Designing an antibody Fv against a UPF0033 domain-containing protein

The starting design is an antibody Fv: VH: EVKLVESEGGLVQPGSSMKFSCTASGFSISRRFMAWVRQVPGKGLEWVANIVGRRGYKDYLDSLKSRFIISRDNAKNILYLQMSSLKSEDTATYYCARFNRMTGKTYWGQGTTLTVSS VL: DIVMTQSQKFMSTSVGDRVSVTCKASQNILNDLAWYQQKPGQSPKALIYSASNRLSGVPDRFTGSGSGTDFTLTINNVQSEDLAYFCQQSYSLPATFGGGTKLEIK

Its target is a UPF0033 domain-containing protein from a Clostridia bacterium: MREIDVCGMSCPEPVIRTQQELKNITPGEKLRVLVDSDTARENITRLVTSKNLKMEVTKKEDYYALEIEA

Predicted complex (target, then binder):
Amino acid sequence: MREIDVCGMSCPEPVIRTQQELKNITPGEKLRVLVDSDTARENITRLVTSKNLKMEVTKKEDYYALEIEA
Amino acid sequence: EVKLVESEGGLVQPGSSMKFSCTASGFSISRRFMAWVRQVPGKGLEWVANIVGRRGYKDYLDSLKSRFIISRDNAKNILYLQMSSLKSEDTATYYCARFNRMTGKTYWGQGTTLTVSS
Amino acid sequence: DIVMTQSQKFMSTSVGDRVSVTCKASQNILNDLAWYQQKPGQSPKALIYSASNRLSGVPDRFTGSGSGTDFTLTINNVQSEDLAYFCQQSYSLPATFGGGTKLEIK
């Protein structure tokens, strides 16, 4: 499973990095994205929804883990 | 219990360098949003620098980034602020702080005072 | 760096009043704005995050509103205390503060 950590990045960089990584994975592969803000999570959720992809969110103490299936 | 303790402050002359440390306990700084925030006596708060997450991404207030370096020692659980070419306007109380961008929760040290005076 | 402006540095009010503290961002920060209270000699205390969400233990007489560039902290039933209020954006790092607004209680 590929993982990118975008915690500490300023908007809109978390979405941009996620979009770039989604282009690099094959259908059926999973991508894990670590984000540290509600705004980044919501923006990535909109991106994922717009592409009709599945996503699971796990809340940790100081970040969200977003698992996206391409 | 989350605790942040800044190193002792000081009186220094303009042009000097100084390094603050902040010892953290009750949590690991390596995965957290850590920052230095300063306050001139009787005035407002100013974000100085941050180091965030496992990757340790750093950001600085633009006006300070040529002179200030934030760093951390994850094994010792210590946050640092290295300050060089100090000016009188750097006189302030410096706070070590932990932030959480998801919940808005904050933790602050007691503050440590730097005085830059001839 | 995003500049946060609190145009009123001092505001006079009376116990029991309703006051509004304003904060303007130099660019659109969506709702990534926090409000802090600070008493003399103490570290800041977070009141509001994400523009309108109160932190645990913060009384409901504190209300945050606004989005984009214009934000307001409304304080109902002002108490007899010498306090300062600061806004902070976390949309783009470094997470800059406003200059602060101090309430002067008559």

All structures and effects on binding here are computational predictions, not measurements. Numbering runs sequentially along each chain. Binder residues carry the label VH or VL, and unlabelled residues belong to the target.

The Fv starts with its heavy chain against an acidic surface. VH Arg32 and VH Arg98 form salt bridges with the target's Glu61 and Asp62, VH Arg101 pairs with Asp36, and VH Met102 lies against Tyr63 and Tyr64. CDR-H2 and CDR-L3 meet the target loop running from Gly8 to Cys11. Each design below is made from, and compared with, the best so far, called the parent.

Q: VH Arg54 pairs with Glu3, VH Arg55 rests on Asp5, VH Tyr57 on Met9, and VL Leu93 contacts Gly8 and Ser10. What follows from VH Arg54Gln + VH Arg55Ser + VH Tyr57His + VL Leu93Pro?

A: Computed binding goes up, and this design becomes the parent. VH Gln54 and VH Ser55 hydrogen-bond to Asp5 through their backbones, VH His57 covers Gly8 and Met9, and VL Pro93 only grazes the loop. The gains apparently outweigh losing the Glu3 salt bridge and some hydrogen bonds, though no single replacement can be credited.

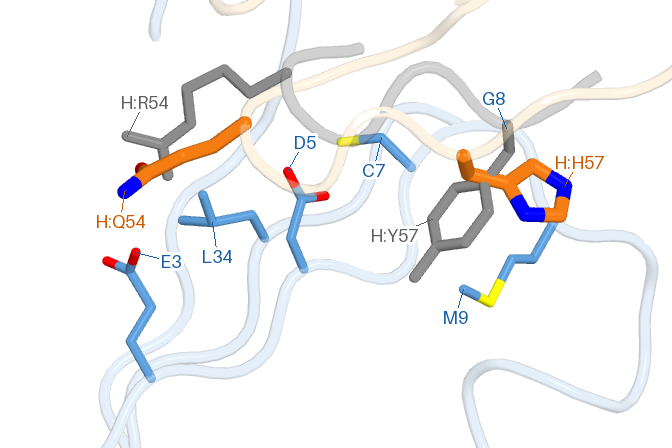
VH Tyr57His + VH Arg54Gln near Glu3, Asp5, Gly8 and Met9, with old side chains gray, new ones orange and target residues blue. Here and below, any dashes link polar atoms that lie close in one sampled model; only those that persist from model to model count as bonds in the text.

Q: VL Ser92 in CDR-L3 hydrogen-bonds to Ser10. How does VL Ser92Asn fare?

A: It is predicted to be beneficial and is kept. Asparagine lies against Ser10 and bonds to the Cys11 backbone, probably thanks to its longer reach. VL Asp32 also regains a hydrogen bond to Thr39.

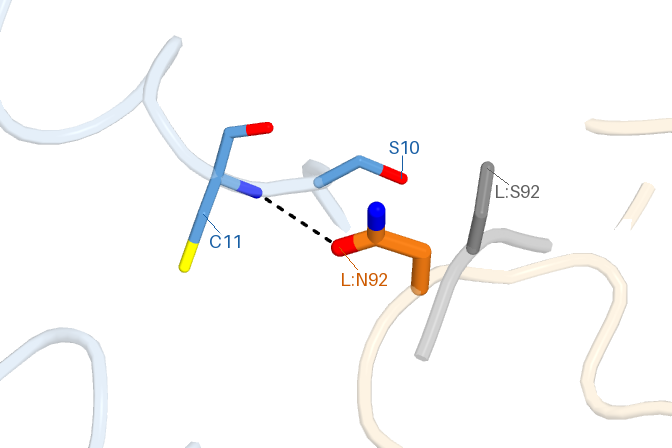
VL Ser92Asn beside Ser10 and Cys11.

Q: VH Met102 in CDR-H3 nestles against Lys59, Asp62, Tyr63 and Tyr64. What does VH Met102Leu do?

A: It is predicted to be neutral, so the parent stays. Leucine gives up Lys59, adds Asp36 and Ser37, and retains the rest, suggesting that either hydrophobic side chain fills this site.

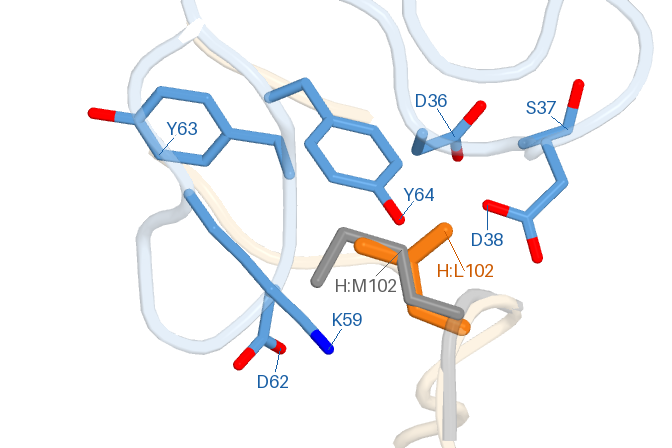
VH Met102Leu among Asp36, Lys59, Asp62, Tyr63 and Tyr64.

Q: VH Val52 sits on Cys7 and Gly8, while VH Arg31 brushes Leu34 and Tyr63, VH Gly53 brushes Asp5, and VH Asp59 brushes Gly8. What about VH Arg31Glu + VH Val52Thr + VH Gly53Ala + VH Asp59Ser?

A: Computed binding goes down sharply. Gly8 loses contact with VH positions 52, 57 and 59, and VH Glu31 lies near Asp62. Looser packing and added negative charge beside an acidic patch may both contribute.

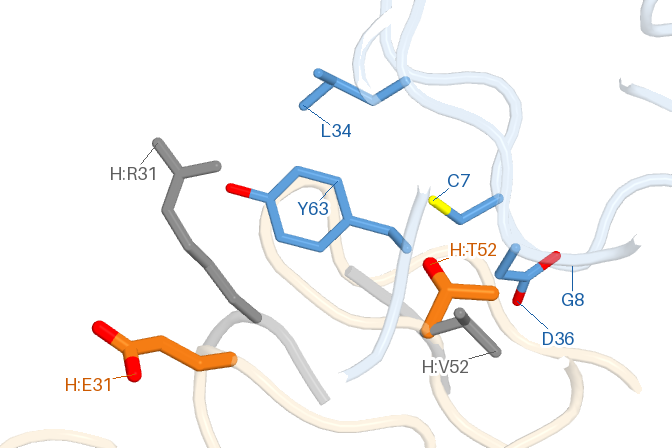
VH Val52Thr + VH Arg31Glu with Cys7, Gly8, Leu34 and Tyr63.

Q: VH His57 covers Gly8 and Met9, and VH Arg101 pairs with Asp36. What is the effect of VH His57Ile + VH Arg101Asn?

A: The pair is predicted to be very harmful. Isoleucine holds only Met9, asparagine hardly reaches Asp36, and light-chain contacts to Ser10 and Thr39 fall away. The missing salt bridge is a plausible cause, but it is not isolated here.

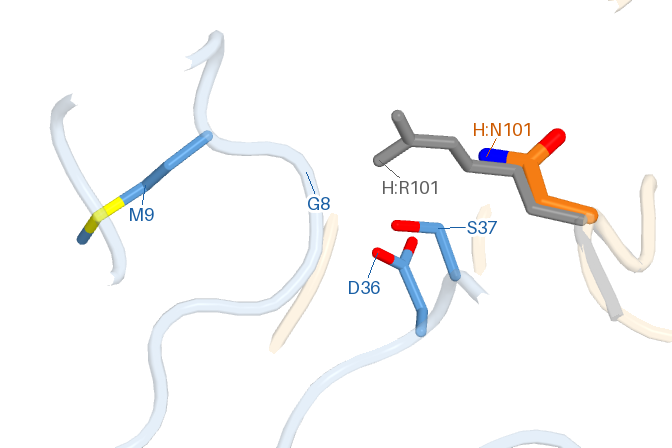
VH Arg101Asn near Asp36 and Ser37.

Q: VH Val52 meets Cys7 and Gly8, VH Arg98 bridges Glu61 and Asp62, VL Leu30 skims Thr39, and VL Tyr91 rests on Cys11. How does VH Val52His + VH Arg98Gly + VL Leu30Val + VL Tyr91Phe compare?

A: It is computed to be strongly unfavorable. Histidine and phenylalanine preserve their predecessors' contacts, but glycine and valine make no lasting ones, and VH His57 slips off Gly8. Losing the arginine's salt bridges probably accounts for part of the drop.

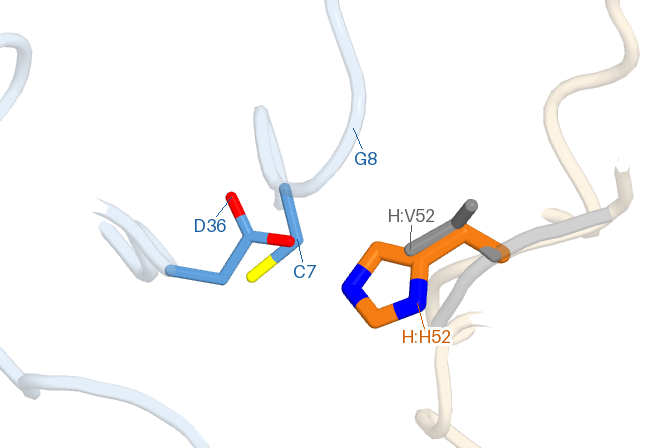
VH Val52His beside Cys7, Gly8 and Asp36.

Q: With those same parent contacts, and VL Asn92 on Ser10 and Cys11, what comes of VH Val52Leu + VH Arg98Asp + VL Tyr91His + VL Asn92His?

A: The design is predicted to be severely damaging. The Fv cannot be placed reliably, so contacts offer no explanation. An aspartate facing Glu61 and Asp62 could well be repelled.

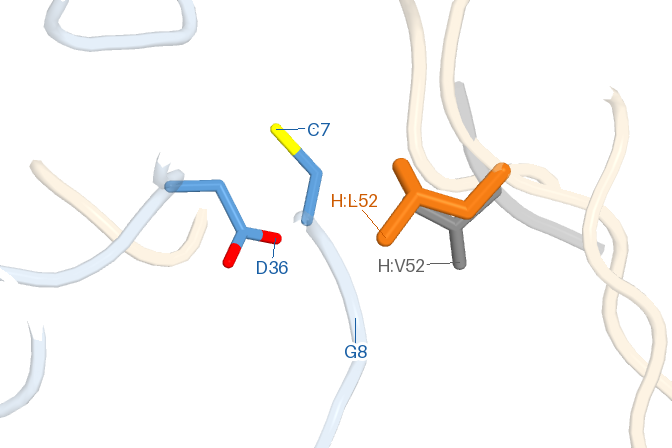
VH Val52Leu with Cys7, Gly8 and Asp36.

Q: VH Arg32 pairs with Glu61 and Asp62, and VH Arg101 with Asp36. The backbones of VH Ser55 and VL Pro93 bond to Asp5 and Ser10, respectively. What happens with VH Arg32Ser + VH Ser55Arg + VH Arg101Thr + VL Pro93Gly?

A: Computed binding goes down steeply. Serine and threonine offer hydrogen bonds in place of salt bridges, glycine scarcely meets Ser10, and VH Arg55 approaches the target's Arg17. Poorer charge matching is a likely reason.

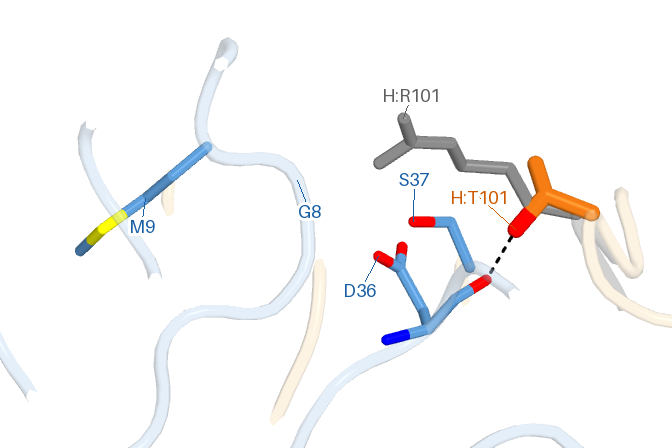
VH Arg101Thr near Asp36 and Ser37.

Q: In CDR-H3, VH Arg98 engages Glu61 and Asp62, and VH Arg101 engages Asp36. What does VH Arg98Trp + VH Arg101Tyr bring?

A: It is predicted to be highly deleterious, and no trustworthy arrangement of the complex emerges. Bulky, uncharged rings presumably substitute poorly for arginines facing carboxylates.

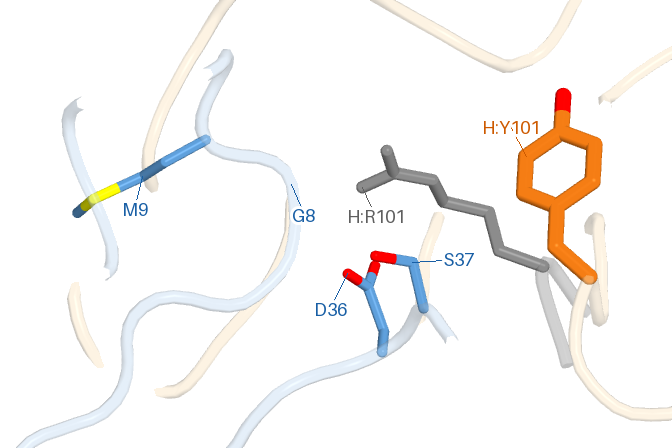
VH Arg101Tyr with Gly8, Met9, Asp36 and Ser37.

Q: VH Ser30 in CDR-H1 has no lasting contact with the target. What does VH Ser30Gly change?

A: It is predicted to be harmless but brings no gain and is not kept. Glycine also stays clear of the target, which probably explains the indifference.

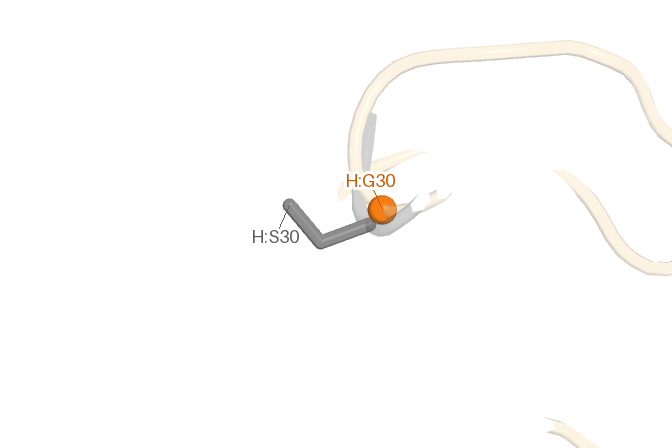
VH Ser30Gly, with no target residue close enough to draw.

Q: VH Arg32 in CDR-H1 forms salt bridges with Glu61 and Asp62, while VH Thr103 in CDR-H3 makes no stable contact. How does VH Arg32Lys + VH Thr103Ser turn out?

A: It is predicted to be advantageous and becomes the parent. Lysine rests against Asp62 without the salt bridges, and serine stays off the target. Positive charge is preserved, but the contacts do not explain the gain, and either replacement could be responsible.

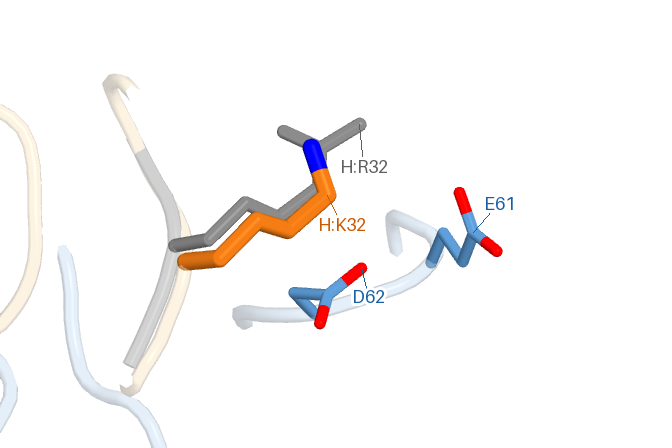
VH Arg32Lys beside Glu61 and Asp62.

Q: VH Lys32 now touches Asp62, VL Leu30 skims Thr39, VL Asn92 holds Ser10 and Cys11, and VL Pro93 bonds to Ser10. What about VH Lys32Asp + VL Leu30Phe + VL Asn92Leu + VL Pro93Lys?

A: The set is computed to be very unfavorable, and the Fv's position becomes uncertain. Chemistry suggests two problems: aspartate brings like charge toward Asp62, and leucine's side chain cannot hydrogen-bond to Cys11.

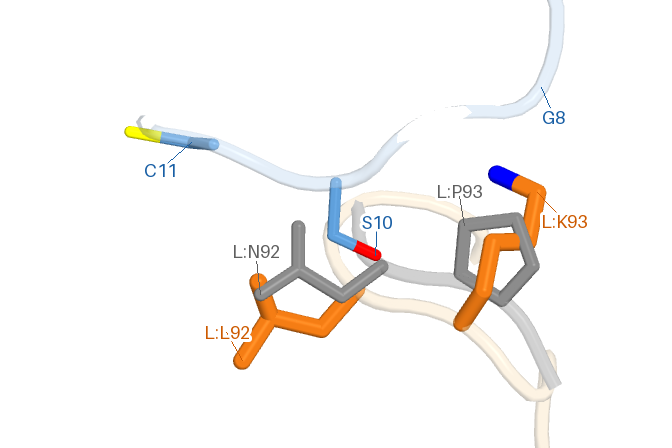
VL Pro93Lys + VL Asn92Leu near Gly8, Ser10 and Cys11.

Q: VH Gly53 and VH Ser55 lie at Asp5, VH Arg98 bridges Glu61 and Asp62, and VL Tyr91 covers Cys11. What results from VH Gly53Ser + VH Ser55Arg + VH Arg98Thr + VL Tyr91Ser?

A: Computed binding goes down a long way. VH Ser53 and VH Arg55 bond to Asp5, but threonine leaves the acidic pair, VL Ser91 trades Cys11 for Ser10, and VH His57 loses Gly8 and Met9. New polar contacts seemingly cannot repay these losses.

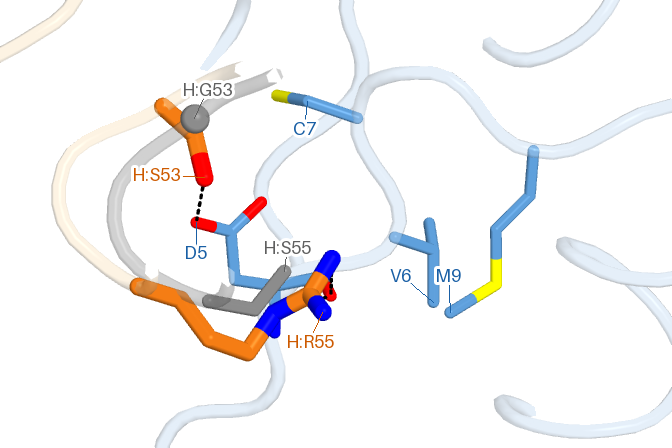
VH Ser55Arg + VH Gly53Ser with Asp5, Val6, Cys7 and Met9.

Q: What does VH Arg98Asn do alone, replacing the arginine that pairs with Glu61 and Asp62?

A: It is predicted to be harmful. Asparagine makes no lasting contact, and although VH Lys32 takes over the salt bridges, that appears insufficient. This design isolates the arginine's contribution, which likely depends on both charge and reach.

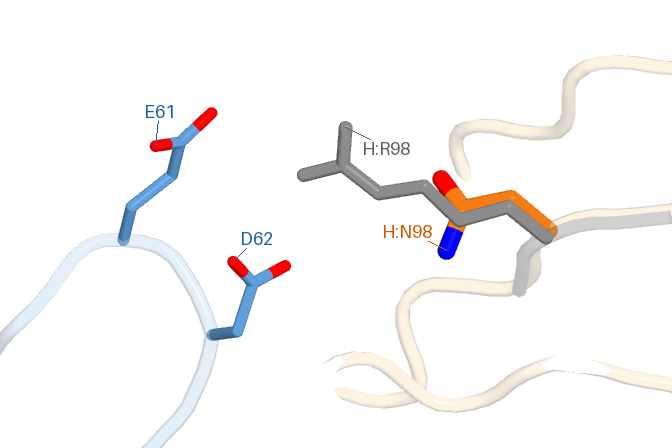
VH Arg98Asn beside Glu61 and Asp62.

Q: VH Phe33 grazes Gly8 and Asp36, VH Arg98 holds the acidic pair, VH Met102 spans Asp36, Lys59 and Asp62 through Tyr64, and VL Pro93 bonds to Ser10. How does VH Phe33Arg + VH Arg98Tyr + VH Met102Thr + VL Pro93Asn fare?

A: It is predicted to be strongly deleterious. The new arginine stays peripheral, tyrosine hydrogen-bonds to Asp62, and threonine reaches only Tyr63 and Tyr64. Lost salt bridges and packing probably outweigh the asparagine's added bonds to Gly8 and Ser10.

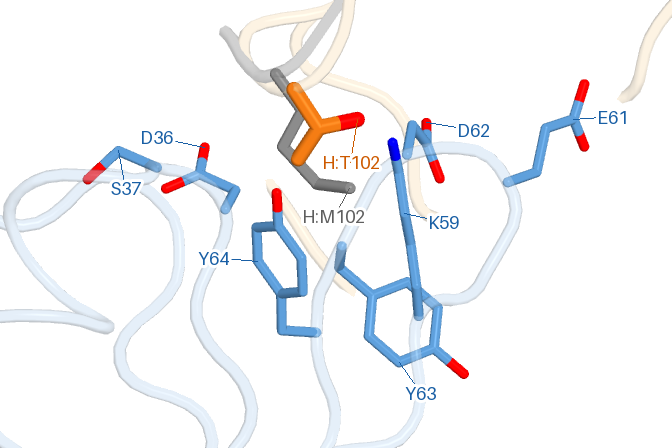
VH Met102Thr among Asp36, Lys59, Asp62, Tyr63 and Tyr64.

Q: VH His57 in CDR-H2 lies over Gly8 and Met9. What is the effect of VH His57Ser?

A: Computed binding goes down, and the parent stays. Serine only brushes Cys7 and Met9, so it seems too small to cover the loop.

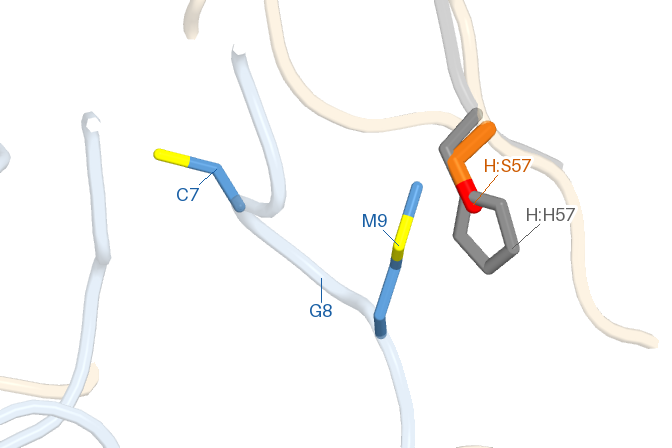
VH His57Ser near Cys7, Gly8 and Met9.

The best design overall carries VH Arg32Lys + VH Arg54Gln + VH Arg55Ser + VH Tyr57His + VH Thr103Ser + VL Ser92Asn + VL Leu93Pro. Its interface is confidently modelled, and its predicted binding is far better than the starting design's.

Its sequence is: VH: EVKLVESEGGLVQPGSSMKFSCTASGFSISRKFMAWVRQVPGKGLEWVANIVGQSGHKDYLDSLKSRFIISRDNAKNILYLQMSSLKSEDTATYYCARFNRMSGKTYWGQGTTLTVSS VL: DIVMTQSQKFMSTSVGDRVSVTCKASQNILNDLAWYQQKPGQSPKALIYSASNRLSGVPDRFTGSGSGTDFTLTINNVQSEDLAYFCQQSYNPPATFGGGTKLEIK

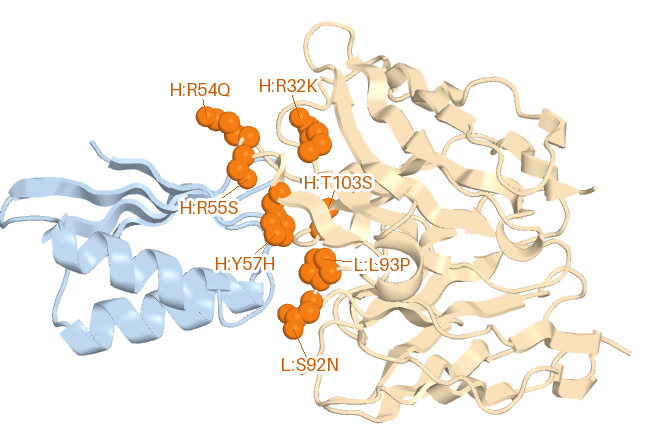
The whole final complex, with the target pale blue, the binder pale orange and side chains that differ from the start as orange spheres.

Against this target's acidic loops, the predictions favor long, positive side chains. The clearest case is VH Arg98 facing Glu61 and Asp62, while support for VH Arg101 at Asp36 and VH Lys32 at Asp62 comes only from combined replacements. Beside Tyr63 and Tyr64, VH position 102 suits a sizeable hydrophobic residue, either methionine or leucine.

Along Asp5 to Cys11, the predictions favor close packing and hydrogen bonds involving backbone: VH Gln54 and VH Ser55 at Asp5, VH Val52 and VH His57 around Gly8, and VL Tyr91 and VL Asn92 at Cys11. They disfavor removing the CDR-H3 arginines, shrinking VH His57 to serine and, more tentatively, placing acidic residues near Asp62. Extra hydrogen bonds elsewhere do not restore computed binding in designs that give up these central contacts.